# Mutating a minibinder against L-threonylcarbamoyladenylate synthase

The target is L-threonylcarbamoyladenylate synthase from the Terrabacteria group.

Target sequence: MILTLNQLLETDLRGKTVVFETDTVYGLGCLLADKDAVRRIYEIKNREAVKPMAILAANIAQVAPLVIDFTPAEAVAKKYWPGALTLVLPKSSLVPDYVTSGLSTVGIRIPGSPVAIAILERFGPMVVTSLNLSHEPAILSWADAARYDGVADYLVPGPDLHGVASTVYDPIAKRTLRQGAVTISG

Starting binder: MTEDEKTVAEAIRLLKQENYKELRKLYDSQNDGVKRWIEYGSFFKMDEGEVTPKQVRNFLRSR

Folding the sequences together gives this model.
Amino acid sequence: MILTLNQLLETDLRGKTVVFETDTVYGLGCLLADKDAVRRIYEIKNREAVKPMAILAANIAQVAPLVIDFTPAEAVAKKYWPGALTLVLPKSSLVPDYVTSGLSTVGIRIPGSPVAIAILERFGPMVVTSLNLSHEPAILSWADAARYDGVADYLVPGPDLHGVASTVYDPIAKRTLRQGAVTISG
Amino acid sequence: MTEDEKTVAEAIRLLKQENYKELRKLYDSQNDGVKRWIEYGSFFKMDEGEVTPKQVRNFLRSR
Repeated sequence: MILTLNQLLETDLRGKTVVFETDTVYGLGCLLADKDAVRRIYEIKNREAVKPMAILAANIAQVAPLVIDFTPAEAVAKKYWPGALTLVLPKSSLVPDYVTSGLSTVGIRIPGSPVAIAILERFGPMVVTSLNLSHEPAILSWADAARYDGVADYLVPGPDLHGVASTVYDPIAKRTLRQGAVTISG
Repeated sequence: MTEDEKTVAEAIRLLKQENYKELRKLYDSQNDGVKRWIEYGSFFKMDEGEVTPKQVRNFLRSR
């Protein structure tokens, strides 16, 4: 079902998957605590269950409870968030193992999209991954994203996007694990 | 290459060979930062087609 942003913000996302824009590529997401919706995202993407998914959050207040200690990330987050940077940190007990595929860490990002932020402010932190099928190019156009109508439960129309997958960075080891558009310097 | 880069490259080589015993020994001897790098390296090599999903599952389930 295609919804405006305002219509989506008035819905109940329990048991639902949603397609929406980010500052990089179109995303497919669900509520963090919704194990069945997370499993449906793996199925929709044909994603390997061994690969963890990331969490998007609206602000630091949503991030802090999800990690054991945010301190190592504070300087990098202040400089590059909101933005196309995913930080990998030891997860707290609030992050279920089905999100991280049993890893002790979680990737978290505050996206540089006002639409994504509005959704995350309304619903809390969400499990979000790129919309595309695994091993296929990222989905950047609304026309391509709209083809997931009837596959995802809700879709929010947006602009054509121009990004690449986010940079993945380990702020404890000070190591870039995947290079995207953001380069960590100094 | 740095020592850590060499370690991650060796871990991927052992993963491709399905030498999980030696991969486990190598992985367990590393600090947490290198462990995370080996884990994410295995995901990226799987995406690139250099290792298979089965190989990565067998490694990660045996951790």

All structures and binding effects here are predictions from computer-built interfaces, not measurements.

## Step 1: tyrosine 40 to valine, phenylalanine 43 to alanine

With the starting binder as the reference, what happens when two aromatic residues on its third helix shrink?

Result: The modelled interface deteriorates sharply. Binder Tyr40 originally rests against target Val88, Val168 and Leu177, and binder Phe43 against target Val50, Lys51, Pro52 and Leu103. The variant cannot be placed reliably, probably because its small side chains cannot cover these largely nonpolar patches. Neither mutation can be blamed alone.

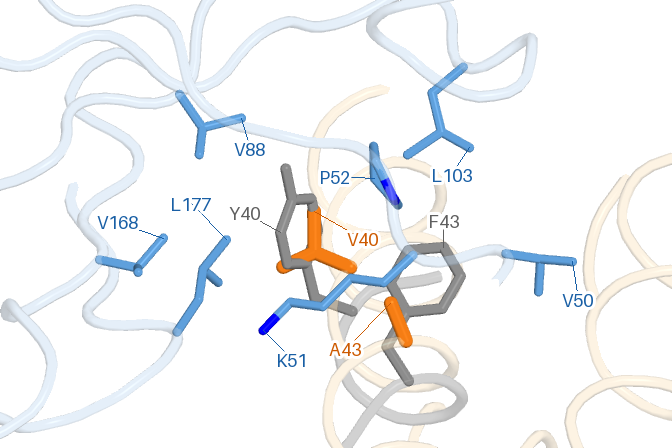
Tyrosine 40 to valine and phenylalanine 43 to alanine (old side chains gray, new orange), with target residues including Pro52, Val88 and Leu177 in blue. Throughout, dashed lines are the polar contacts of just the one model drawn; the text counts only contacts that most of the models share.

## Step 2: methionine 46 to proline

How does the binder's third helix respond to a proline?

Result: A large deterioration of the modelled interface follows. Binder Met46 lies against target Glu48 and Lys51, whereas proline only grazes Lys51. Binder Phe43 also leaves target Val50, Lys51 and Pro52, while binder Phe44 picks up Pro52 and Leu103. Proline lacks the backbone hydrogen that helical bonding uses, so it may distort this segment.

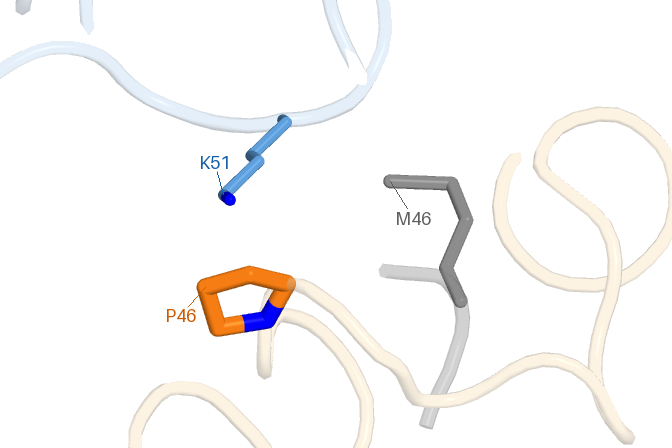
Methionine 46 to proline near target Lys51, with the old binder overlaid on the new pose.

## Step 3: leucine 60 to arginine

What does a long, positively charged side chain do on the binder's fourth helix?

Result: The modelled interface improves, and this variant becomes the reference. Binder Leu60 simply touches target Val50. Arginine instead hydrogen-bonds to the target backbone at Val50 and Ser101 and lies along Leu103. Its reach and polar tip probably suit these loops, outweighing the contact that binder Phe43 loses with target Val50.

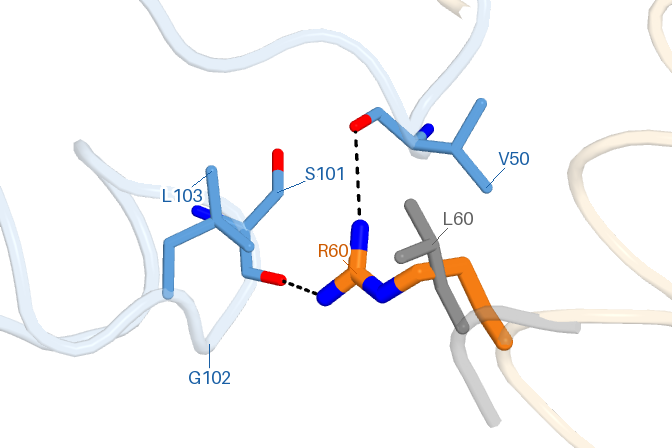
Leucine 60 to arginine beside target Val50, Ser101, Gly102 and Leu103.

## Step 4: phenylalanine 43 to tyrosine

Does adding a hydroxyl to this binder ring matter?

Result: The modelled interface deteriorates, so Phe43 stays. Both rings meet target Lys51, Pro52 and Leu103, leaving the difference unexplained by contacts. One possibility is that the hydroxyl sheds water without finding a hydrogen-bonding partner.

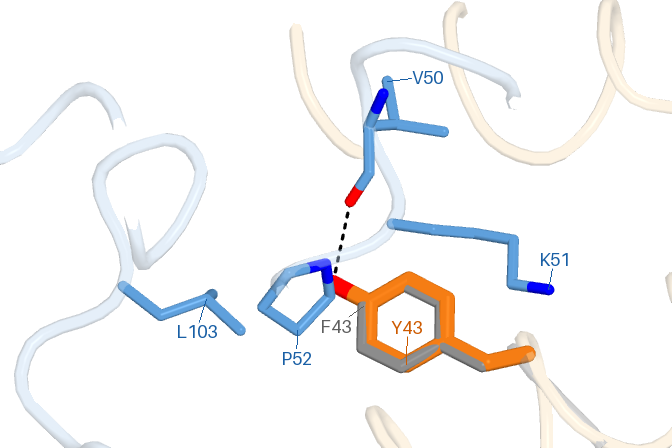
Phenylalanine 43 to tyrosine among target Val50, Lys51, Pro52 and Leu103.

## Step 5: phenylalanine 44 to methionine

What if the neighbouring binder ring becomes a flexible nonpolar chain?

Result: The modelled interface holds about level, and the reference keeps Phe44. The ring contacts target Leu177 and Arg178, while methionine retains only Arg178. A sizeable nonpolar side chain may be enough here.

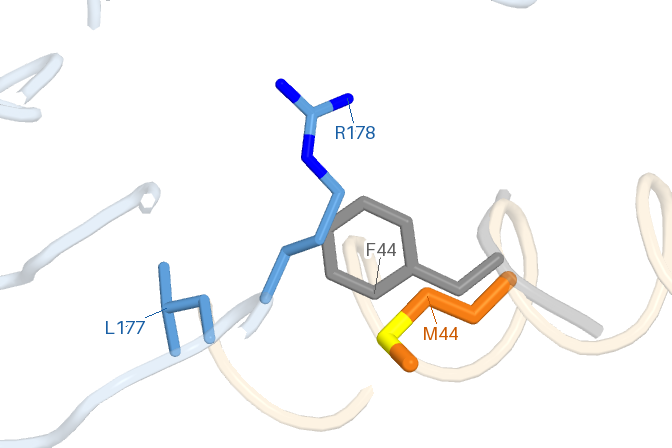
Phenylalanine 44 to methionine beside target Leu177 and Arg178.

## Step 6: valine 34 to threonine

What follows when a hydroxyl replaces a methyl group on the binder's third helix?

Result: The modelled interface deteriorates greatly, and Val34 is retained. Either residue only brushes target Arg175, although binder Tyr40 loses contact with target Val168 in the variant. These contacts hardly explain so large an effect. Added polarity might disturb how the helix sits within the binder.

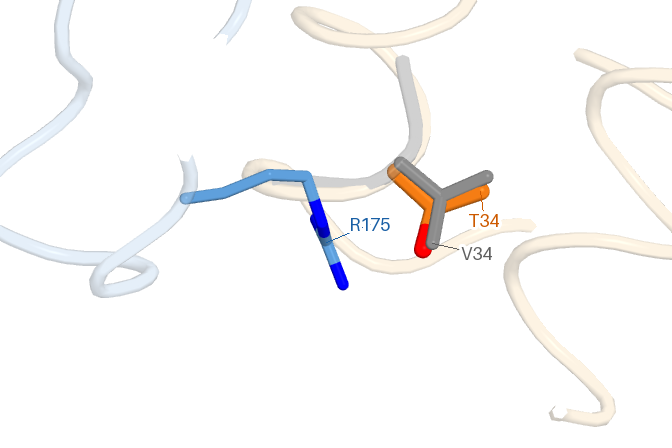
Valine 34 to threonine near target Arg175.

## Step 7: glutamate 39 to leucine, proline 53 to glutamate

How does the binder fare with a negative charge removed from its third helix and another added to its fourth?

Result: The pair improves the modelled interface, and both mutations enter the reference. Binder Leu39 only skims target Leu103, which Glu39 leaned on. Binder Pro53 rested against target Glu48, where Glu53 now brings a like charge close. Elsewhere, binder Arg60 gains a further hydrogen bond to target Ser101, while packing is lost between binder Arg36 and target Thr105 and Asp170, and between binder Met46 and target Glu48. These mixed changes offer no clear explanation, and neither mutation earns the credit alone.

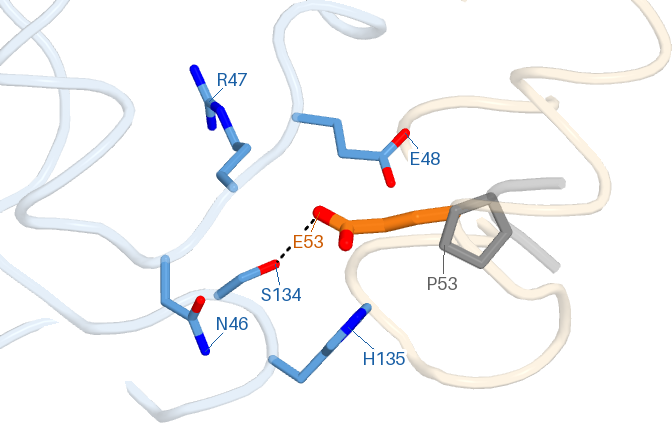
Proline 53 to glutamate near target Asn46, Arg47, Glu48, Ser134 and His135.

## Step 8: tryptophan 37 to phenylalanine

What is the effect of a smaller aromatic ring at this binder position?

Result: The modelled interface is essentially unchanged, so Trp37 remains. Both rings lie against target Arg175 and Leu177, suggesting that phenylalanine covers enough of this strand. A new hydrogen bond from the backbone of binder Gly33 to target Arg175 brings no evident advantage.

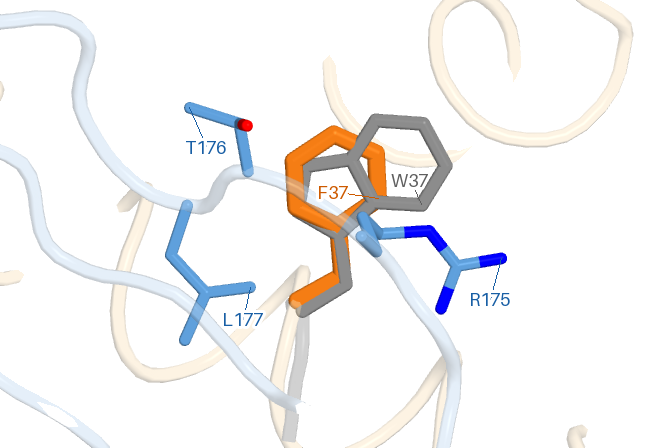
Tryptophan 37 to phenylalanine beside target Arg175, Thr176 and Leu177.

## Step 9: phenylalanine 43 to serine, phenylalanine 44 to valine

What happens when adjacent binder rings give way to smaller side chains, one of them polar?

Result: The modelled interface deteriorates severely, and neither mutation is kept. In the reference, Phe43 covers target Lys51, Pro52 and Leu103, and Phe44 covers target Val168, Leu177 and Arg178. No dependable binding arrangement emerges for the variant. Lost nonpolar bulk is the likely cause, though each position's share is unknown.

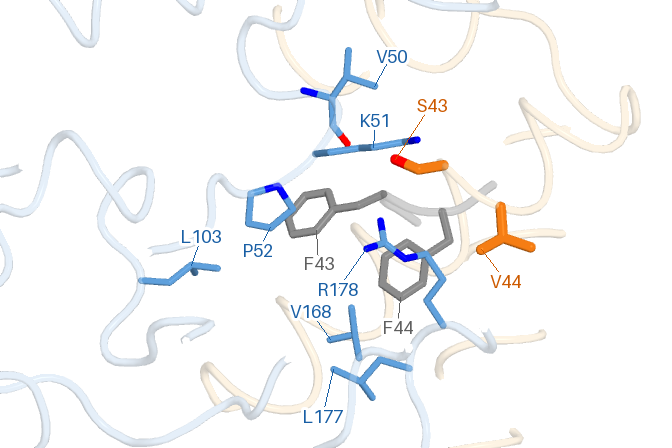
Phenylalanine 43 to serine and phenylalanine 44 to valine, with target residues including Pro52, Leu103, Leu177 and Arg178.

## Step 10: aspartate 47 to tyrosine, valine 56 to tyrosine

What comes of adding two aromatic rings to the binder?

Result: There is a steep deterioration in the modelled interface, and the reference stands. Binder Asp47 forms a salt bridge with target Lys51, and binder Val56 sits against target Val50. With the tyrosines, the binder's placement becomes uncertain. The missing charge, crowding near Val50, or both could be responsible.

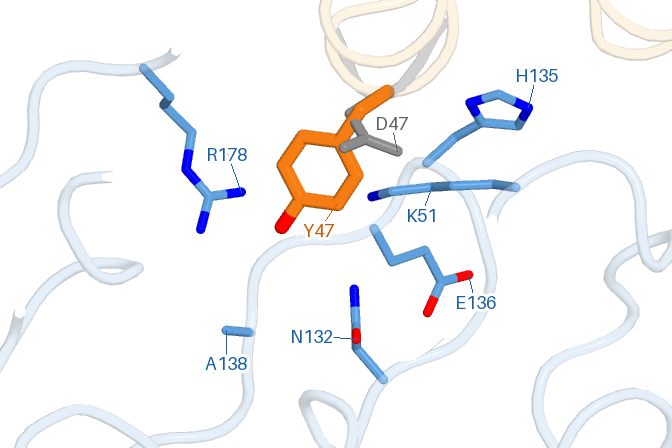
Aspartate 47 to tyrosine near target Lys51, His135 and Arg178, with the variant overlaid on the earlier design's pose.

## Step 11: phenylalanine 43 to tyrosine

How does this mutation behave now that the binder carries Leu39 and Glu53?

Result: Again the modelled interface deteriorates, and Phe43 stays. Tyrosine preserves the contacts with target Lys51, Pro52 and Leu103. Binder Glu53 gains packing against target Glu48 and a hydrogen bond to the backbone of target Ala49, but binder Arg60 loses its extra bond to target Ser101. The repeated outcome suggests that the hydroxyl itself fits poorly.

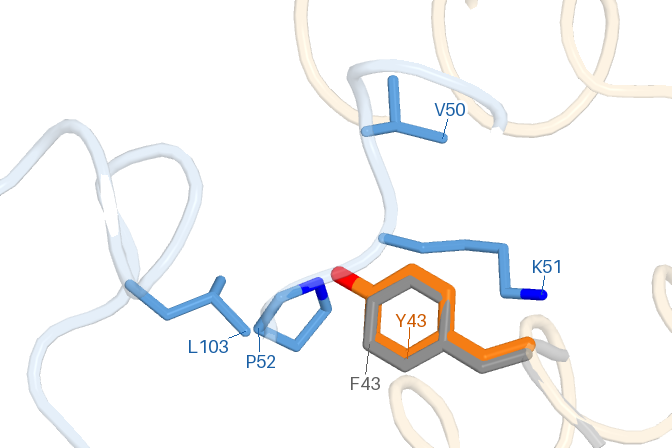
Phenylalanine 43 to tyrosine beside target Val50, Lys51, Pro52 and Leu103.

## Step 12: threonine 52 to serine

Does removing a methyl group from a binder loop make a difference?

Result: The modelled interface stays much the same, and the mutation is not adopted. Neither residue touches the target consistently, which probably explains the tolerance.

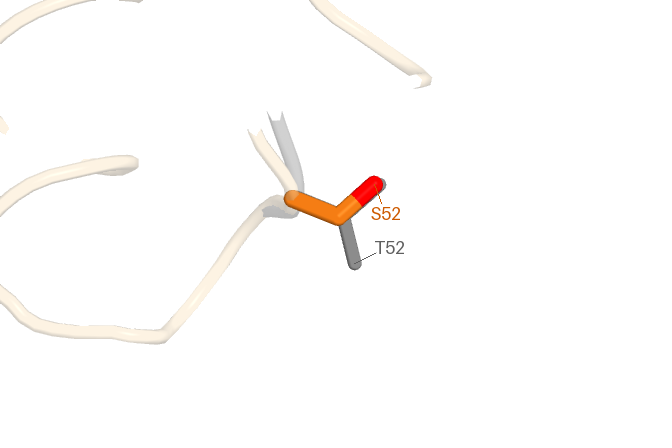
Threonine 52 to serine, with no target residue near enough to draw.

## Step 13: phenylalanine 43 to tryptophan

What does a larger ring system do at this binder position?

Result: The modelled interface deteriorates markedly, leaving the reference as it is. Tryptophan keeps the contacts with target Lys51, Pro52 and Leu103 and adds a hydrogen bond to the backbone of target Val50. However, binder Arg60 loses its extra bond to target Ser101 and its contact with Leu103. The larger ring may crowd a site that the two binder residues share.

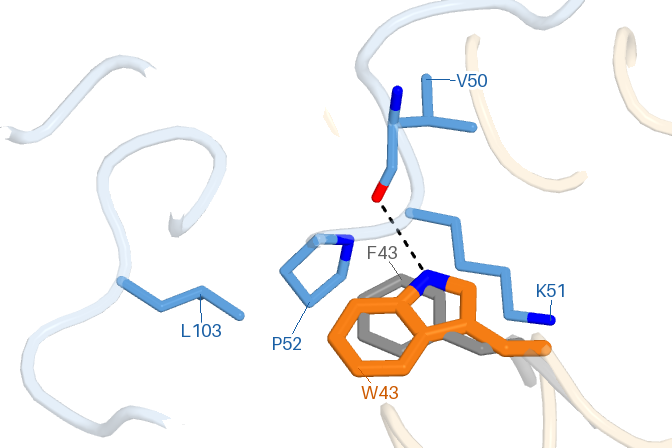
Phenylalanine 43 to tryptophan among target Val50, Lys51, Pro52 and Leu103.

## Step 14: arginine 60 to leucine

What if the binder's original leucine returns in the current reference?

Result: The reversal makes the modelled interface deteriorate, so Arg60 is kept. Leucine touches target Val50 but gives up the hydrogen bonds to target Val50 and Ser101 and the contact with Leu103. Binder Gly33 gains a backbone hydrogen bond to target Arg175, and binder Glu53 settles against target Glu48, without making up the loss. This supports arginine's own contribution.

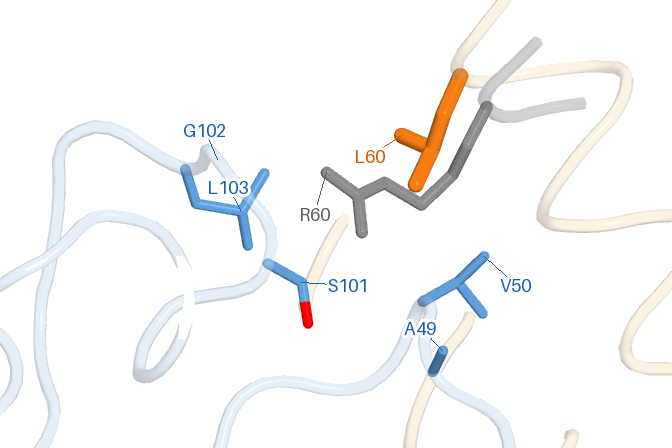
Arginine 60 to leucine near target Ala49, Val50, Ser101, Gly102 and Leu103.

## Step 15: tryptophan 37 to phenylalanine, threonine 52 to serine

How do these two binder mutations behave in combination?

Result: Together they leave the modelled interface about even, and neither is carried forward. Phe37 meets target Arg175 and Leu177 as tryptophan does, and position 52 still has no lasting target contact. Binder Asp4 gains packing against target Arg175, and hydrogen bonds link the backbone of binder Gly33 to Arg175 and binder Glu53 to the backbone of target Glu48. Added contacts need not strengthen predicted binding.

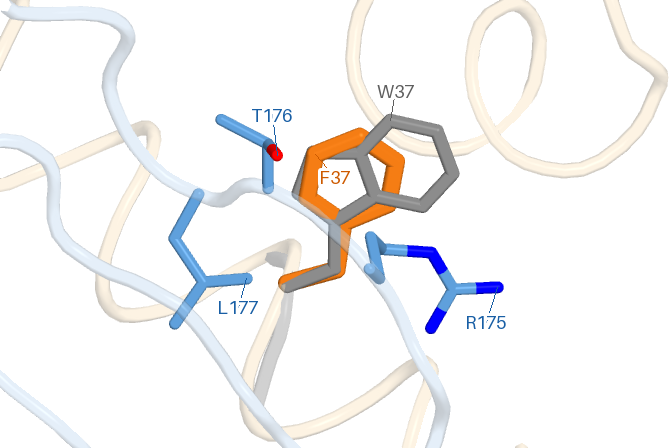
Tryptophan 37 to phenylalanine against target Arg175, Thr176 and Leu177.

## Step 16: valine 56 to leucine

What follows from lengthening this nonpolar side chain on the binder's fourth helix?

Result: The modelled interface shows no clear gain or loss, and Val56 remains. Valine sits against target Val50, which leucine only grazes, and binder Arg60 loses its extra bond to target Ser101. That bond alone is therefore unlikely to explain the outcomes at position 43.

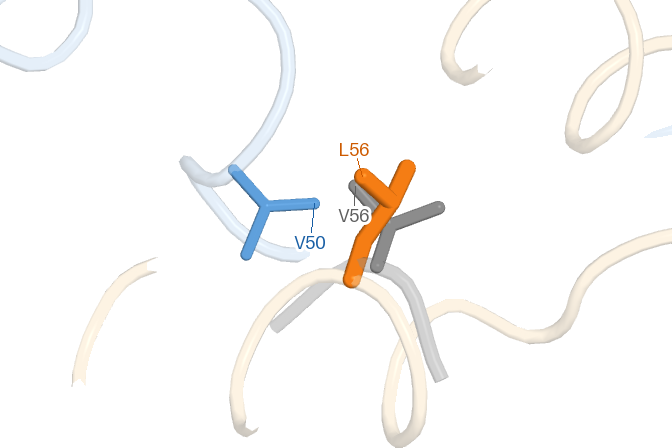
Valine 56 to leucine beside target Val50.

## Step 17: tryptophan 37 to phenylalanine, serine 42 to methionine

What happens when the smaller ring is paired with a longer side chain on the same binder helix?

Result: The modelled interface holds steady, and so does the reference. Phe37 preserves the contacts with target Arg175 and Leu177, while neither serine nor methionine at position 42 engages the target consistently. New packing of binder Asp4 against target Arg175 and binder Arg36 against target Thr105 yields no net benefit.

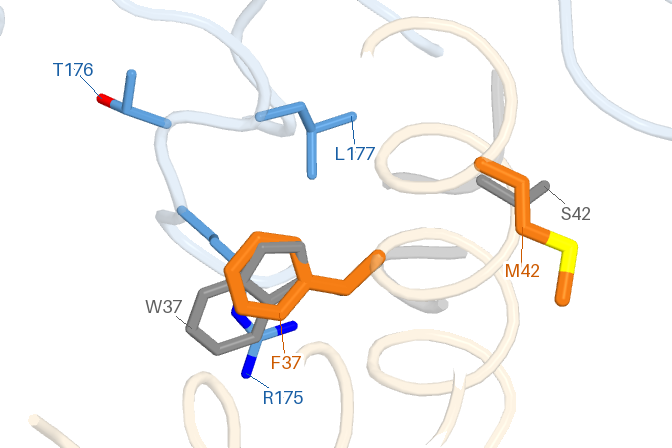
Tryptophan 37 to phenylalanine and serine 42 to methionine, with target Arg175, Thr176 and Leu177.

## Step 18: glutamate 53 to asparagine

What is the effect of replacing this binder charge with a neutral amide?

Result: The modelled interface fares about the same, so Glu53 stays. Asparagine removes the like charge beside target Glu48 and only lightly touches target Asn46, Glu48 and Val50. The charge at this position appears to be neither costly nor necessary.

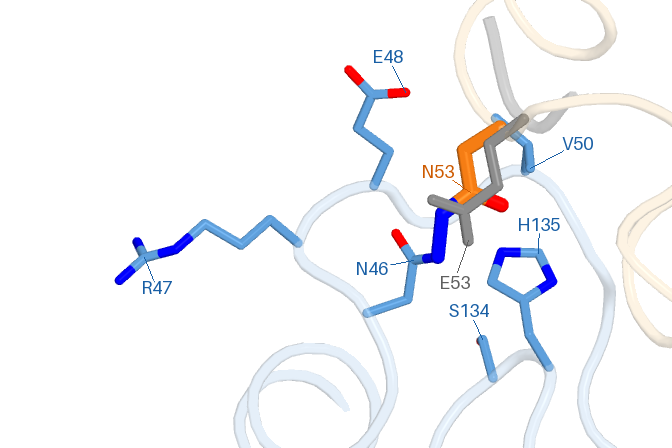
Glutamate 53 to asparagine near target Asn46, Arg47, Glu48 and Val50.

## The resulting design and what the target favors

The best design carries leucine 60 to arginine, glutamate 39 to leucine and proline 53 to glutamate. Its modelled interface improves greatly on the starting one and is predicted with confidence.

Final binder: MTEDEKTVAEAIRLLKQENYKELRKLYDSQNDGVKRWILYGSFFKMDEGEVTEKQVRNFRRSR

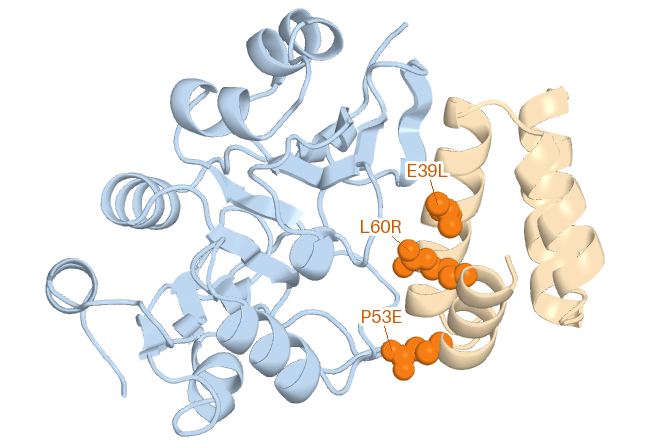
The final complex, with the target pale blue, the binder pale orange and the side chains that differ from the start as orange spheres.

The predictions favor large, mostly nonpolar side chains along the binder's third helix: Trp37 against target Arg175 and Leu177, Tyr40 against target Val88 and Leu177, Phe43 against target Lys51, Pro52 and Leu103, and Phe44 against target Val168, Leu177 and Arg178. Position 37 also accepts phenylalanine and position 44 methionine, but position 43 prefers phenylalanine to tyrosine and especially to tryptophan.

Around this core, the models favor arginine at binder position 60, reaching the target backbone at Val50 and Ser101, and valine or leucine at position 56. Binder Asp4, Arg36, Asp47 and Arg57 form salt bridges with target Arg175, Asp170, Lys51 and Glu48, respectively, although none is tested alone.

The predictions argue against proline at binder position 46, threonine at 34, tyrosines at 47 and 56 together, and shrinking Phe43 along with either Tyr40 or Phe44.